# Minibinder mutations against a Bacillales DUF2325 protein

The target was a DUF2325 domain-containing protein from Bacillales. Its binding site combined a helix face, a neighbouring strand and nearby loops.

Target sequence: MKKIAIIGGDNQKGYNKKFKAFDCEVKYHDGRMKRTGVKNYFGNLLKDVDCVILILSAVSHGTMYAVKEVATDLGIKVVYQRSKGISGVVQAVHDNVAFY

Starting minibinder, 69 residues: MTERELRAARLRRKIEKYDRIEAGLAQMVIKLSNDPNGDEAVKNALLDKFHAVHDKMREAERQLREVEA

Folding the sequences together gives this model.
Amino acid sequence: MKKIAIIGGDNQKGYNKKFKAFDCEVKYHDGRMKRTGVKNYFGNLLKDVDCVILILSAVSHGTMYAVKEVATDLGIKVVYQRSKGISGVVQAVHDNVAFY
Amino acid sequence: MTERELRAARLRRKIEKYDRIEAGLAQMVIKLSNDPNGDEAVKNALLDKFHAVHDKMREAERQLREVEA
């Protein structure tokens, strides 16, 4: 089973439903920076994922760089997507993650 | 056409312009991220520019809401 993180979308339920069909677990964050300890928070969120999808139109600048830094430290691929639409996010995952 | 309606039309055109610019910037970042030889410094510069344009677009959207309130 694949695990992905989606950062900055606003349709967590839609993402979960769509990726369930691919036997893919979704970890979600809304892309807004709300608290201290951001690096530690994203370290825990991302440590077991196969890739992270950054939705550029929906993330704060600080969240974007915090996620990039943590993903680099953990050796996790960052996949960039401009918009939050489910079809675009699914395509970005399909292009960057092997499914069986 | 009123002054309010003219200002709203100018704001909508500005938003459309910023939308096109940031879409192009995002595509460039995506291309560089998929290139194993992609320059990370260039990608970071494009990301910074994306957020600067996006912030301008968000401000124009806020102003449009105020004009039309």
């Amino acid at each position: 089973m694949k695990k992905i993180a989606i950062i900055g979308g606003d349709n967590q339920k839609g993402y979960n439903k769509k990726f369930k069909a691919f036997d893919c677990e979704v970890k979600y964050h809304d892309g807004r920076m709300k608290r201290t300890g951001v690096k530690n928070y994203f370290g825990n969120l991302l440590k077991d994922v196969d890739c992270v999808i950054l939705i550029l139109s929906a993330v704060s600048h600080g969240t974007m760089y915090a996620v990039k830094e943590v993903a680099t430290d953990l050796g996790i691929k960052v996949v960039y997507q401009r918009s939050k639409g489910i079809s675009g996010v699914v395509q970005a995952v399909h292009d960057n993650v092997a499914f069986y | 056409m009123t002054e309010r309606e003219l200002r709203a039309a100018r704001l909508r055109r500005k938003i459309e312009k910023y939308d096109r610019i940031e879409a192009g910037l995002a595509q460039m970042v995506i291309k560089l991220s998929n290139d194993p030889n992609g320059d990370e410094a260039v990608k970071n510069a494009l990301l910074d520019k994306f957020h600067a344009v996006h912030d301008k677009m968000r401000e124009a959207e806020r102003q449009l809401r105020e004009v039309e309130a």

Binder helix 1 ran past target Tyr80 and Arg82. Helix 2 covered the target's loop residues Leu56 and Ser57 and its helical residues His61, Met64, Tyr65 and Lys68.

All structures and mutation effects were computed from structure predictions, not measured. Each candidate was made from, and compared with, the best design so far, called the parent.

## A23L

A23L decreased predicted affinity. Binder Ala23 had rested against target Arg82, and with leucine the binder could not be placed reliably. The larger side chain may have been hard to accommodate in this parent.

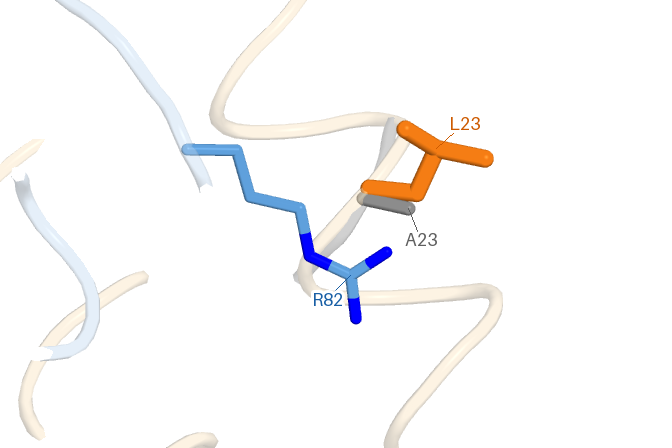
A23L beside target Arg82, with the old side chain in gray, the new one in orange and the target in blue. Here and below, any dashes link polar atoms that lie close in one sampled model; the text follows the consensus of the predictions, so the two can differ.

## E22D/V29E

Predicted affinity fell sharply with E22D/V29E. Binder Glu22 had formed a salt bridge with target Arg82, and binder Val29 had lain against target Tyr80. The candidate had no dependable binding mode. Aspartate shortens the reach of the acid, while glutamate puts a charge against an aromatic ring, so either could have been responsible.

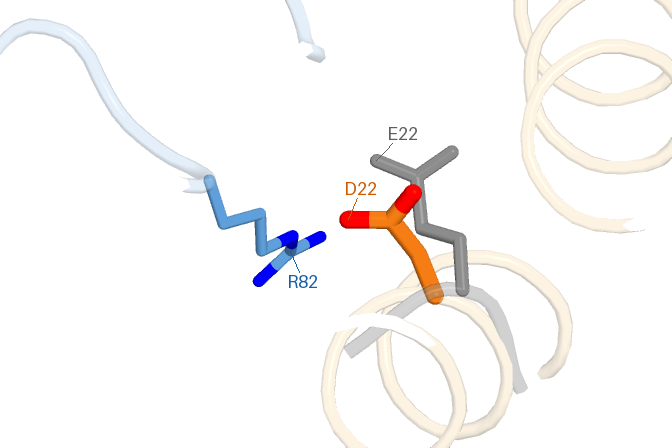
E22D near target Arg82, with the candidate laid onto the parent's pose.

## D19E/D48G

D19E/D48G was expected to hurt binding badly. Binder Asp19 had held target Arg82 through a salt bridge and a backbone hydrogen bond, and binder Asp48 had hydrogen-bonded to target His61 and Tyr65. No convincing complex emerged. Glycine cannot replace those side-chain hydrogen bonds, although the longer acid at position 19 may also have contributed.

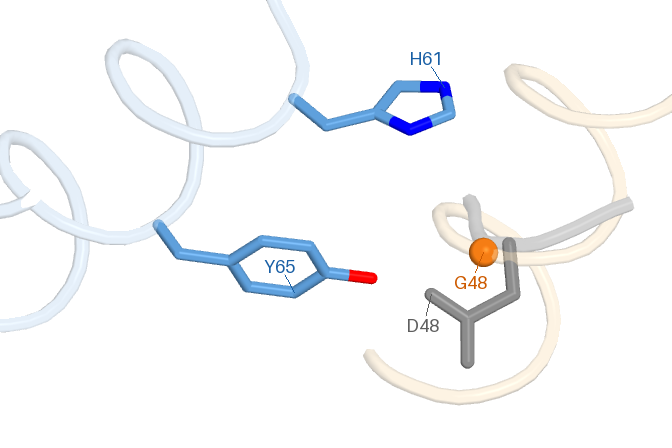
D48G with target His61 and Tyr65.

## A52V/D55G

A52V/D55G increased predicted affinity, and the candidate became the parent. Neither helix 2 position made a consistent contact with the target before or after mutation. The contacts therefore did not explain the gain, and neither mutation could be credited alone.

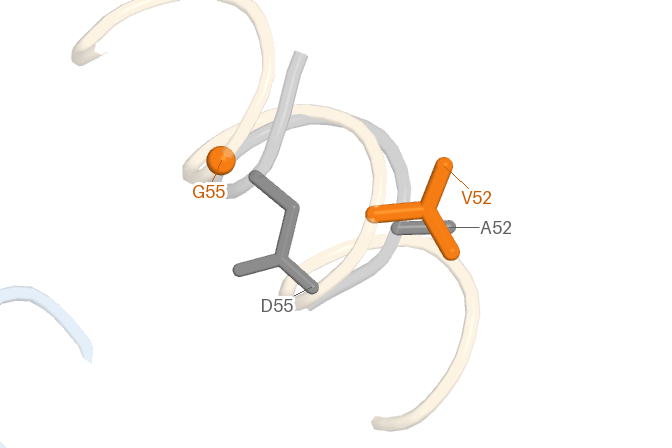
A52V/D55G, with no target residue close enough to be drawn.

## E40I/L47G

A large decrease in predicted affinity followed E40I/L47G. Binder Leu47 had nestled among target Leu56, Met64, Lys68 and Tyr80, and binder Glu40 had paired with the charge of that lysine. The candidate's placement was uncertain. Glycine probably left the hydrophobic patch uncovered, while isoleucine could not keep the salt bridge.

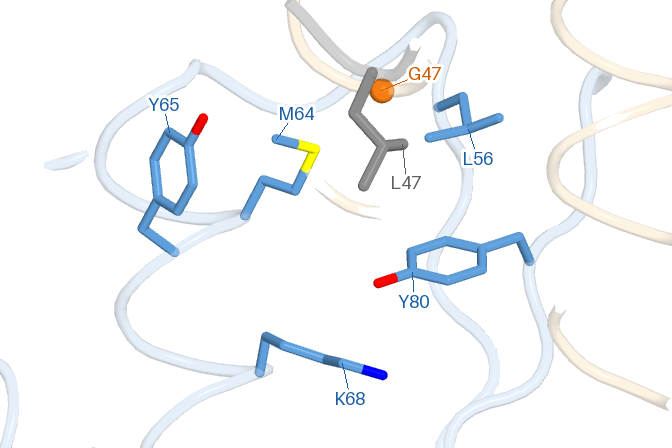
L47G among target Leu56, Met64, Tyr65, Lys68 and Tyr80.

## A26V/M57K

A26V/M57K was expected to help binding and was carried forward. Binder Ala26 had touched only target Arg82, whereas valine also reached target Leu56. Binder Met57 had had no regular partner, and its lysine replacement sat near the like charge of target Arg82. Elsewhere, binder Asp48 settled against target Tyr65, while binder Asp19 lost its backbone hydrogen bond to target Arg82 and binder Glu22 lost its packing there. The added hydrophobic contact offered a possible explanation, but this candidate did not separate the two mutations.

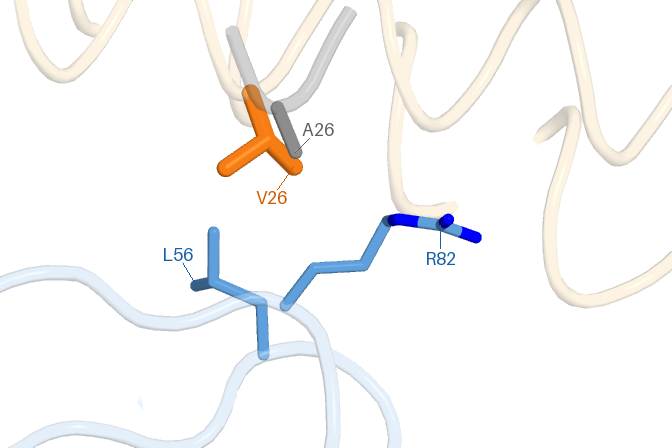
A26V with target Leu56 and Arg82.

## E16A/A23L

E16A/A23L left predicted affinity about the same, so the parent was kept. Binder position 16 had no lasting target contact, and position 23 only grazed target Arg82 as either alanine or leucine. A23L alone had been unfavorable in the starting design. The looser contact in this parent may have made room for it, or E16A may have offset a cost.

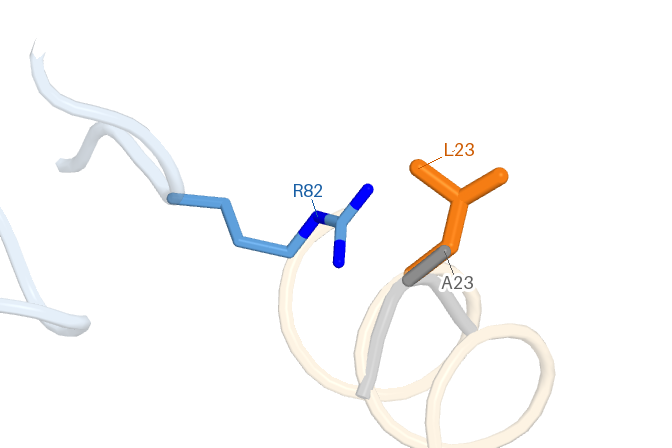
A23L next to target Arg82.

## V29I/F50E

With V29I/F50E, predicted affinity dropped steeply. Binder Phe50 had covered target Leu56, Ser57 and Arg82, and binder Val29 had met target Tyr80. No reliable arrangement was found for the candidate. Exchanging an aromatic ring for a charge beside a leucine seemed a likelier cause than the conservative V29I, though neither was tested alone.

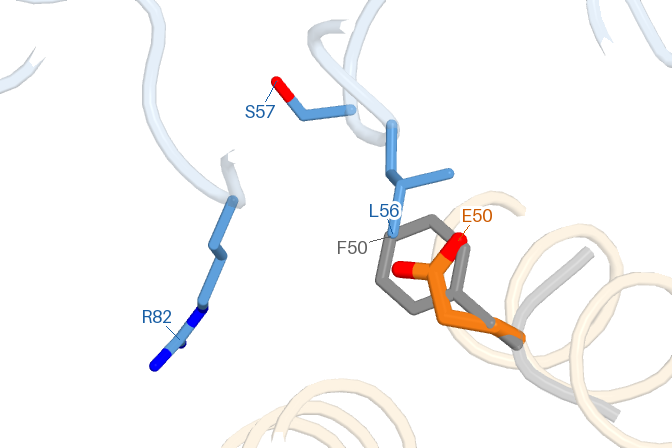
F50E with target Leu56, Ser57 and Arg82.

## H54N/R58K

H54N/R58K made no appreciable difference to predicted affinity and was not retained. Binder His54 had leaned on target Ser57 and hydrogen-bonded to its backbone, whereas asparagine hardly reached it. Binder Lys58 bonded to that backbone instead, which Arg58 had not done, so one contact may have compensated for the other. Binder Asp48 also lost its packing against target Tyr65.

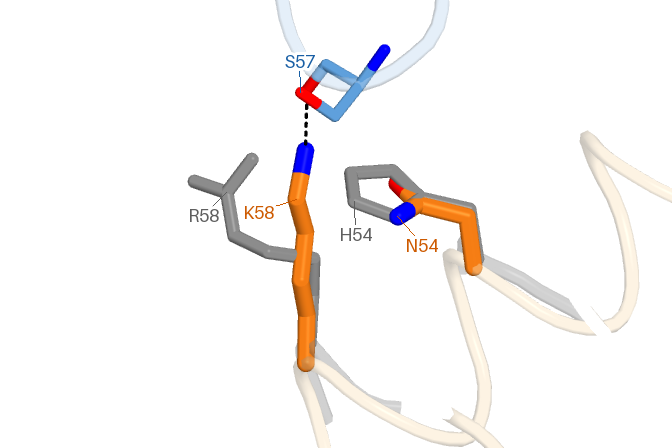
H54N/R58K around target Ser57.

## E22W/F50S

E22W/F50S greatly decreased predicted affinity. At binder position 22, tryptophan traded the salt bridge to target Arg82 for packing against target Ser57 and Arg82. Binder Ser50 kept none of the phenylalanine's contacts. Further along the site, binder Asn44 lost its hold on target Tyr65, and binder Lys43 was no longer near target Lys68. A new ring on helix 1 apparently could not make up for what the pair had removed.

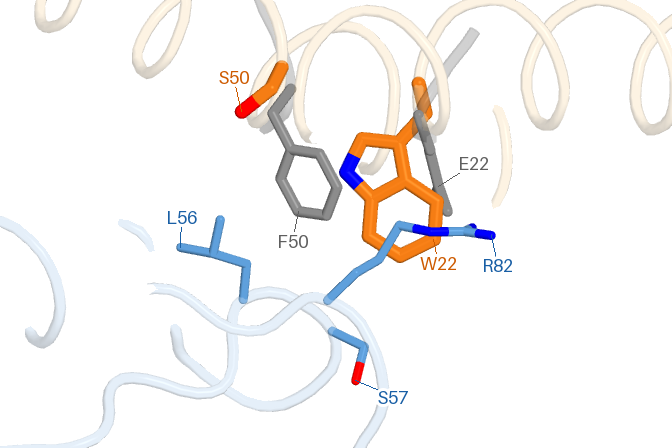
E22W/F50S with target Leu56, Ser57 and Arg82.

## V26M/L47Q

V26M/L47Q was expected to hurt binding severely. Binder Val26 and Leu47 had both contacted target Leu56, with the leucine also reaching target Met64, Lys68 and Tyr80. The modelled complex became unreliable. Glutamine would bring a polar amide into largely nonpolar surroundings, and the longer methionine might have added crowding.

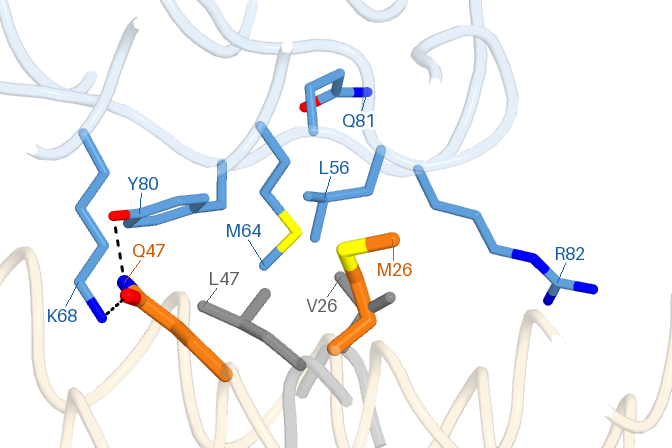
V26M/L47Q with target Leu56, Met64, Lys68, Tyr80, Gln81 and Arg82.

## E22D/L47A

Predicted affinity was far lower for E22D/L47A. The mutations shortened both binder Glu22, a salt-bridge partner of target Arg82, and binder Leu47, which had filled the patch around target Met64. Where the candidate would sit was unclear. Alanine is nonpolar and suits a helix but was probably too small, although E22D could have shared the blame.

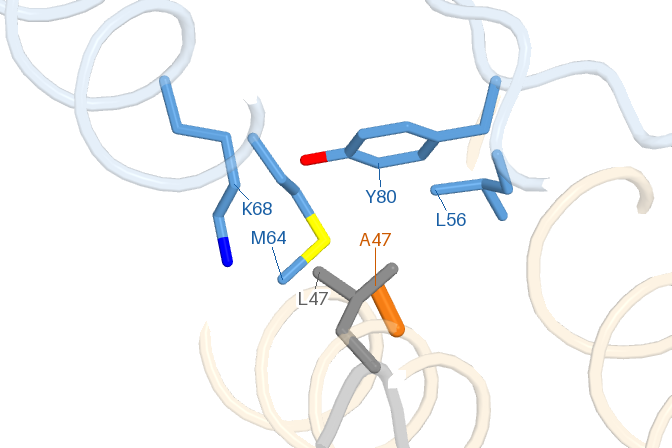
L47A facing target Leu56, Met64, Lys68 and Tyr80.

## K43I

Predicted affinity increased with K43I, which was incorporated into the parent. Binder Lys43 had placed its positive charge close to target Lys68. Isoleucine only brushed target Lys68 and Tyr80, so relief of repulsion was a more plausible cause than new packing.

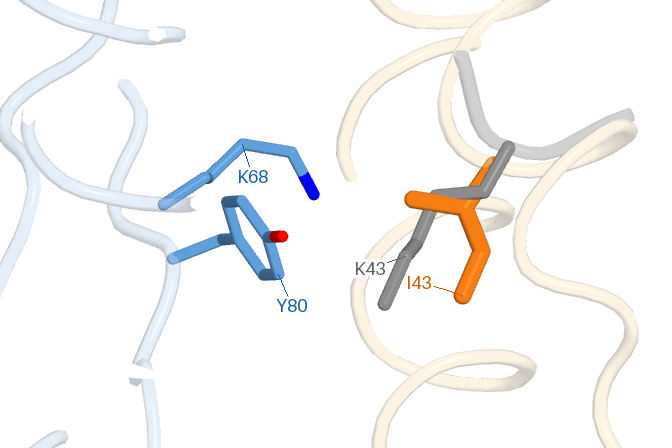
K43I near target Lys68 and Tyr80.

## V26A

The reversion V26A was essentially neutral for predicted affinity, and the parent kept valine. Alanine gave up the contact with target Leu56 but stayed against target Arg82, where binder Glu22 regained its packing. Valine's extra contact was thus dispensable in this parent. That raised the possibility that M57K had contributed to the earlier gain despite its charge.

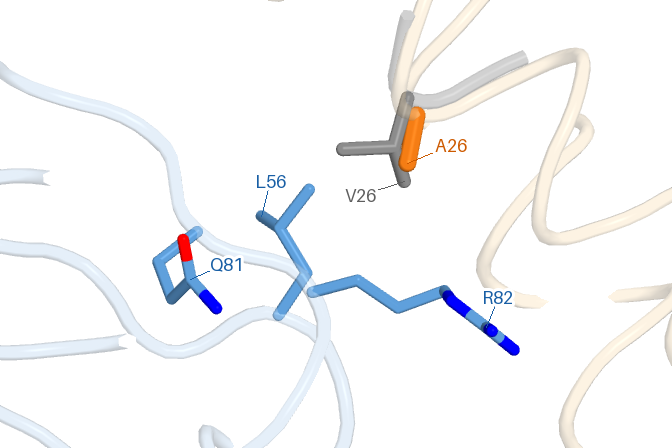
V26A with target Leu56, Gln81 and Arg82.

## I43M/L47I

I43M/L47I produced a large decrease in predicted affinity. Binder Ile47 still met target Met64 and Tyr80 but lacked leucine's contacts with target Leu56 and Lys68. Binder Met43 lay more firmly against target Tyr80, and binder His51 gained a hydrogen bond to the backbone of target Leu56, yet these did not compensate. Isoleucine branches closer to the backbone than leucine, which suggested that shape mattered at position 47, though a cost from I43M could not be excluded.

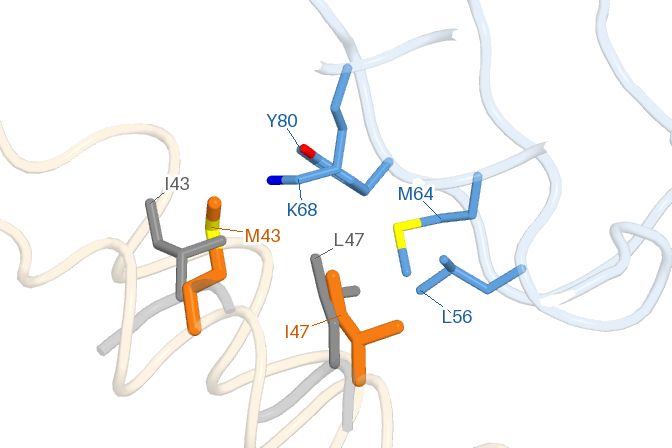
I43M/L47I with target Leu56, Met64, Lys68 and Tyr80.

## H51R

H51R was expected to hurt binding. Histidine and arginine both rested against target His61, so the contacts gave no clear reason. A flexible, positively charged side chain may have been less suited to a site that already carried basic residues.

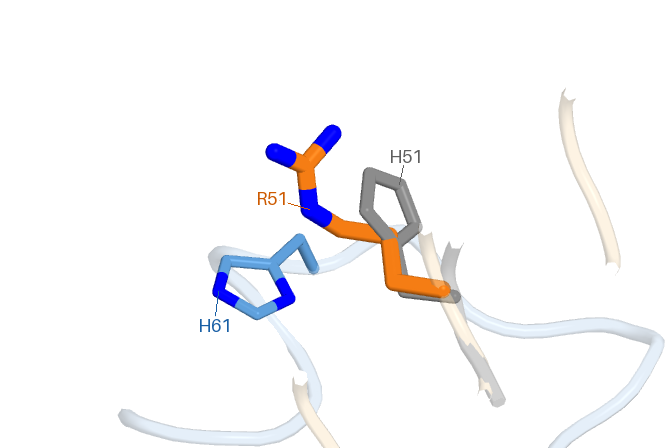
H51R beside target His61.

## V26P/I43H

Predicted affinity decreased steeply with V26P/I43H. Binder Val26 had sat against target Leu56 and Arg82, and binder Ile43 had skimmed target Lys68 and Tyr80. The candidate had no well-defined position on the target. Proline lacks the backbone amide hydrogen that a helix uses and may have distorted helix 1, while the effect of histidine remained unresolved.

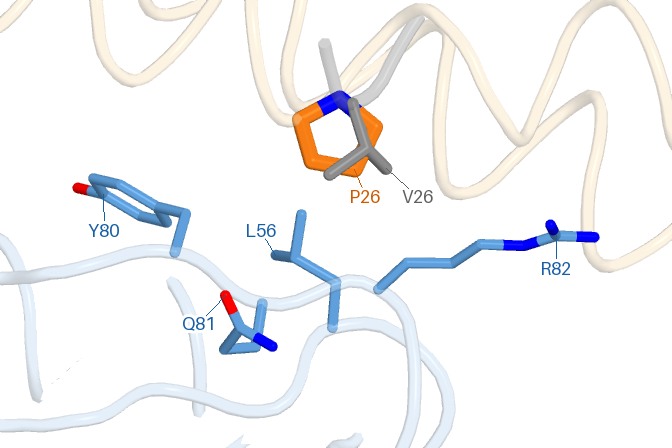
V26P with target Leu56, Tyr80, Gln81 and Arg82.

## D19W/A23E

D19W/A23E lowered predicted affinity. The salt bridge to target Arg82 moved from binder Asp19 to the new Glu23, where alanine had made only glancing contact, and binder Trp19 lay against the same arginine. The placement of the acid may have mattered, or the bulky tryptophan may have carried its own cost.

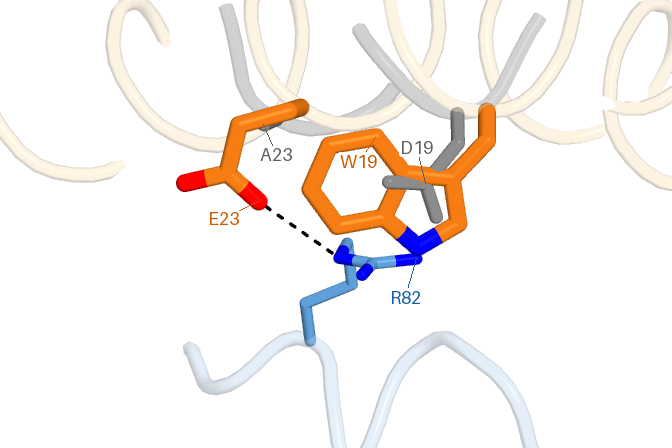
D19W/A23E around target Arg82.

## I43W

I43W was expected to hurt binding greatly. Binder Ile43 had made light contact with target Lys68 and Tyr80, and tryptophan gave no trustworthy complex. Both residues are uncharged, so the large indole ring probably did not fit the available space.

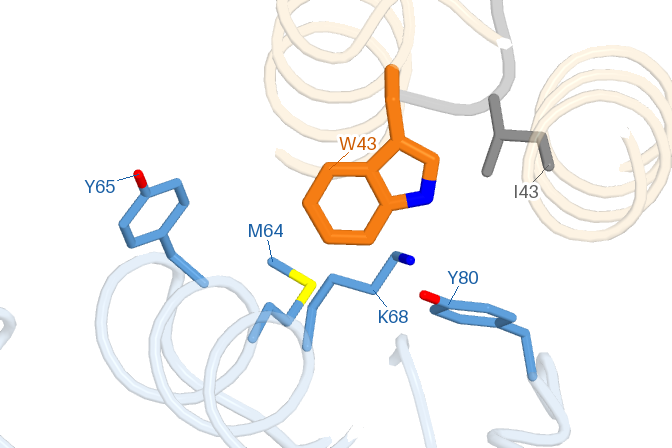
I43W with target Met64, Tyr65, Lys68 and Tyr80.

## A26V/K43I/A52V/D55G/M57K

The best design overall was the K43I candidate, which also carried A52V/D55G and A26V/M57K. Its predicted affinity was far higher than that of the starting design, and its interface was modelled with confidence.

Final sequence: MTERELRAARLRRKIEKYDRIEAGLVQMVIKLSNDPNGDEAVINALLDKFHVVHGKKREAERQLREVEA

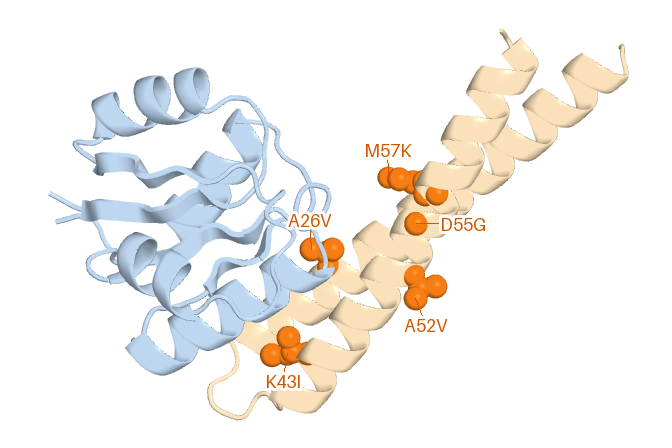
The final complex, with the target in pale blue, the binder in pale orange and side chains that differ from the start as orange spheres.

## What the predictions favored

The predictions favored a hydrophobic center on binder helix 2, with Leu47 among target Leu56, Met64, Lys68 and Tyr80, and Phe50 over target Leu56, Ser57 and Arg82. Every candidate that replaced either residue had much lower predicted affinity, although each also carried a second mutation.

Around that center, the favored designs kept acids at binder Asp19 and Glu22 for target Arg82, at binder Glu40 for target Lys68, and at binder Asp48 for target His61 and Tyr65. This evidence also came from paired mutations. Single mutations supported a medium-sized, uncharged isoleucine at binder position 43, histidine over arginine at 51, and either alanine or valine at 26. The backbone of target Ser57 appeared to accept a hydrogen bond from binder position 54 or 58.

The predictions argued against shrinking or adding polarity to binder positions 47 and 50, placing lysine or tryptophan at 43, removing or repositioning the interface acids, and putting proline in the middle of helix 1.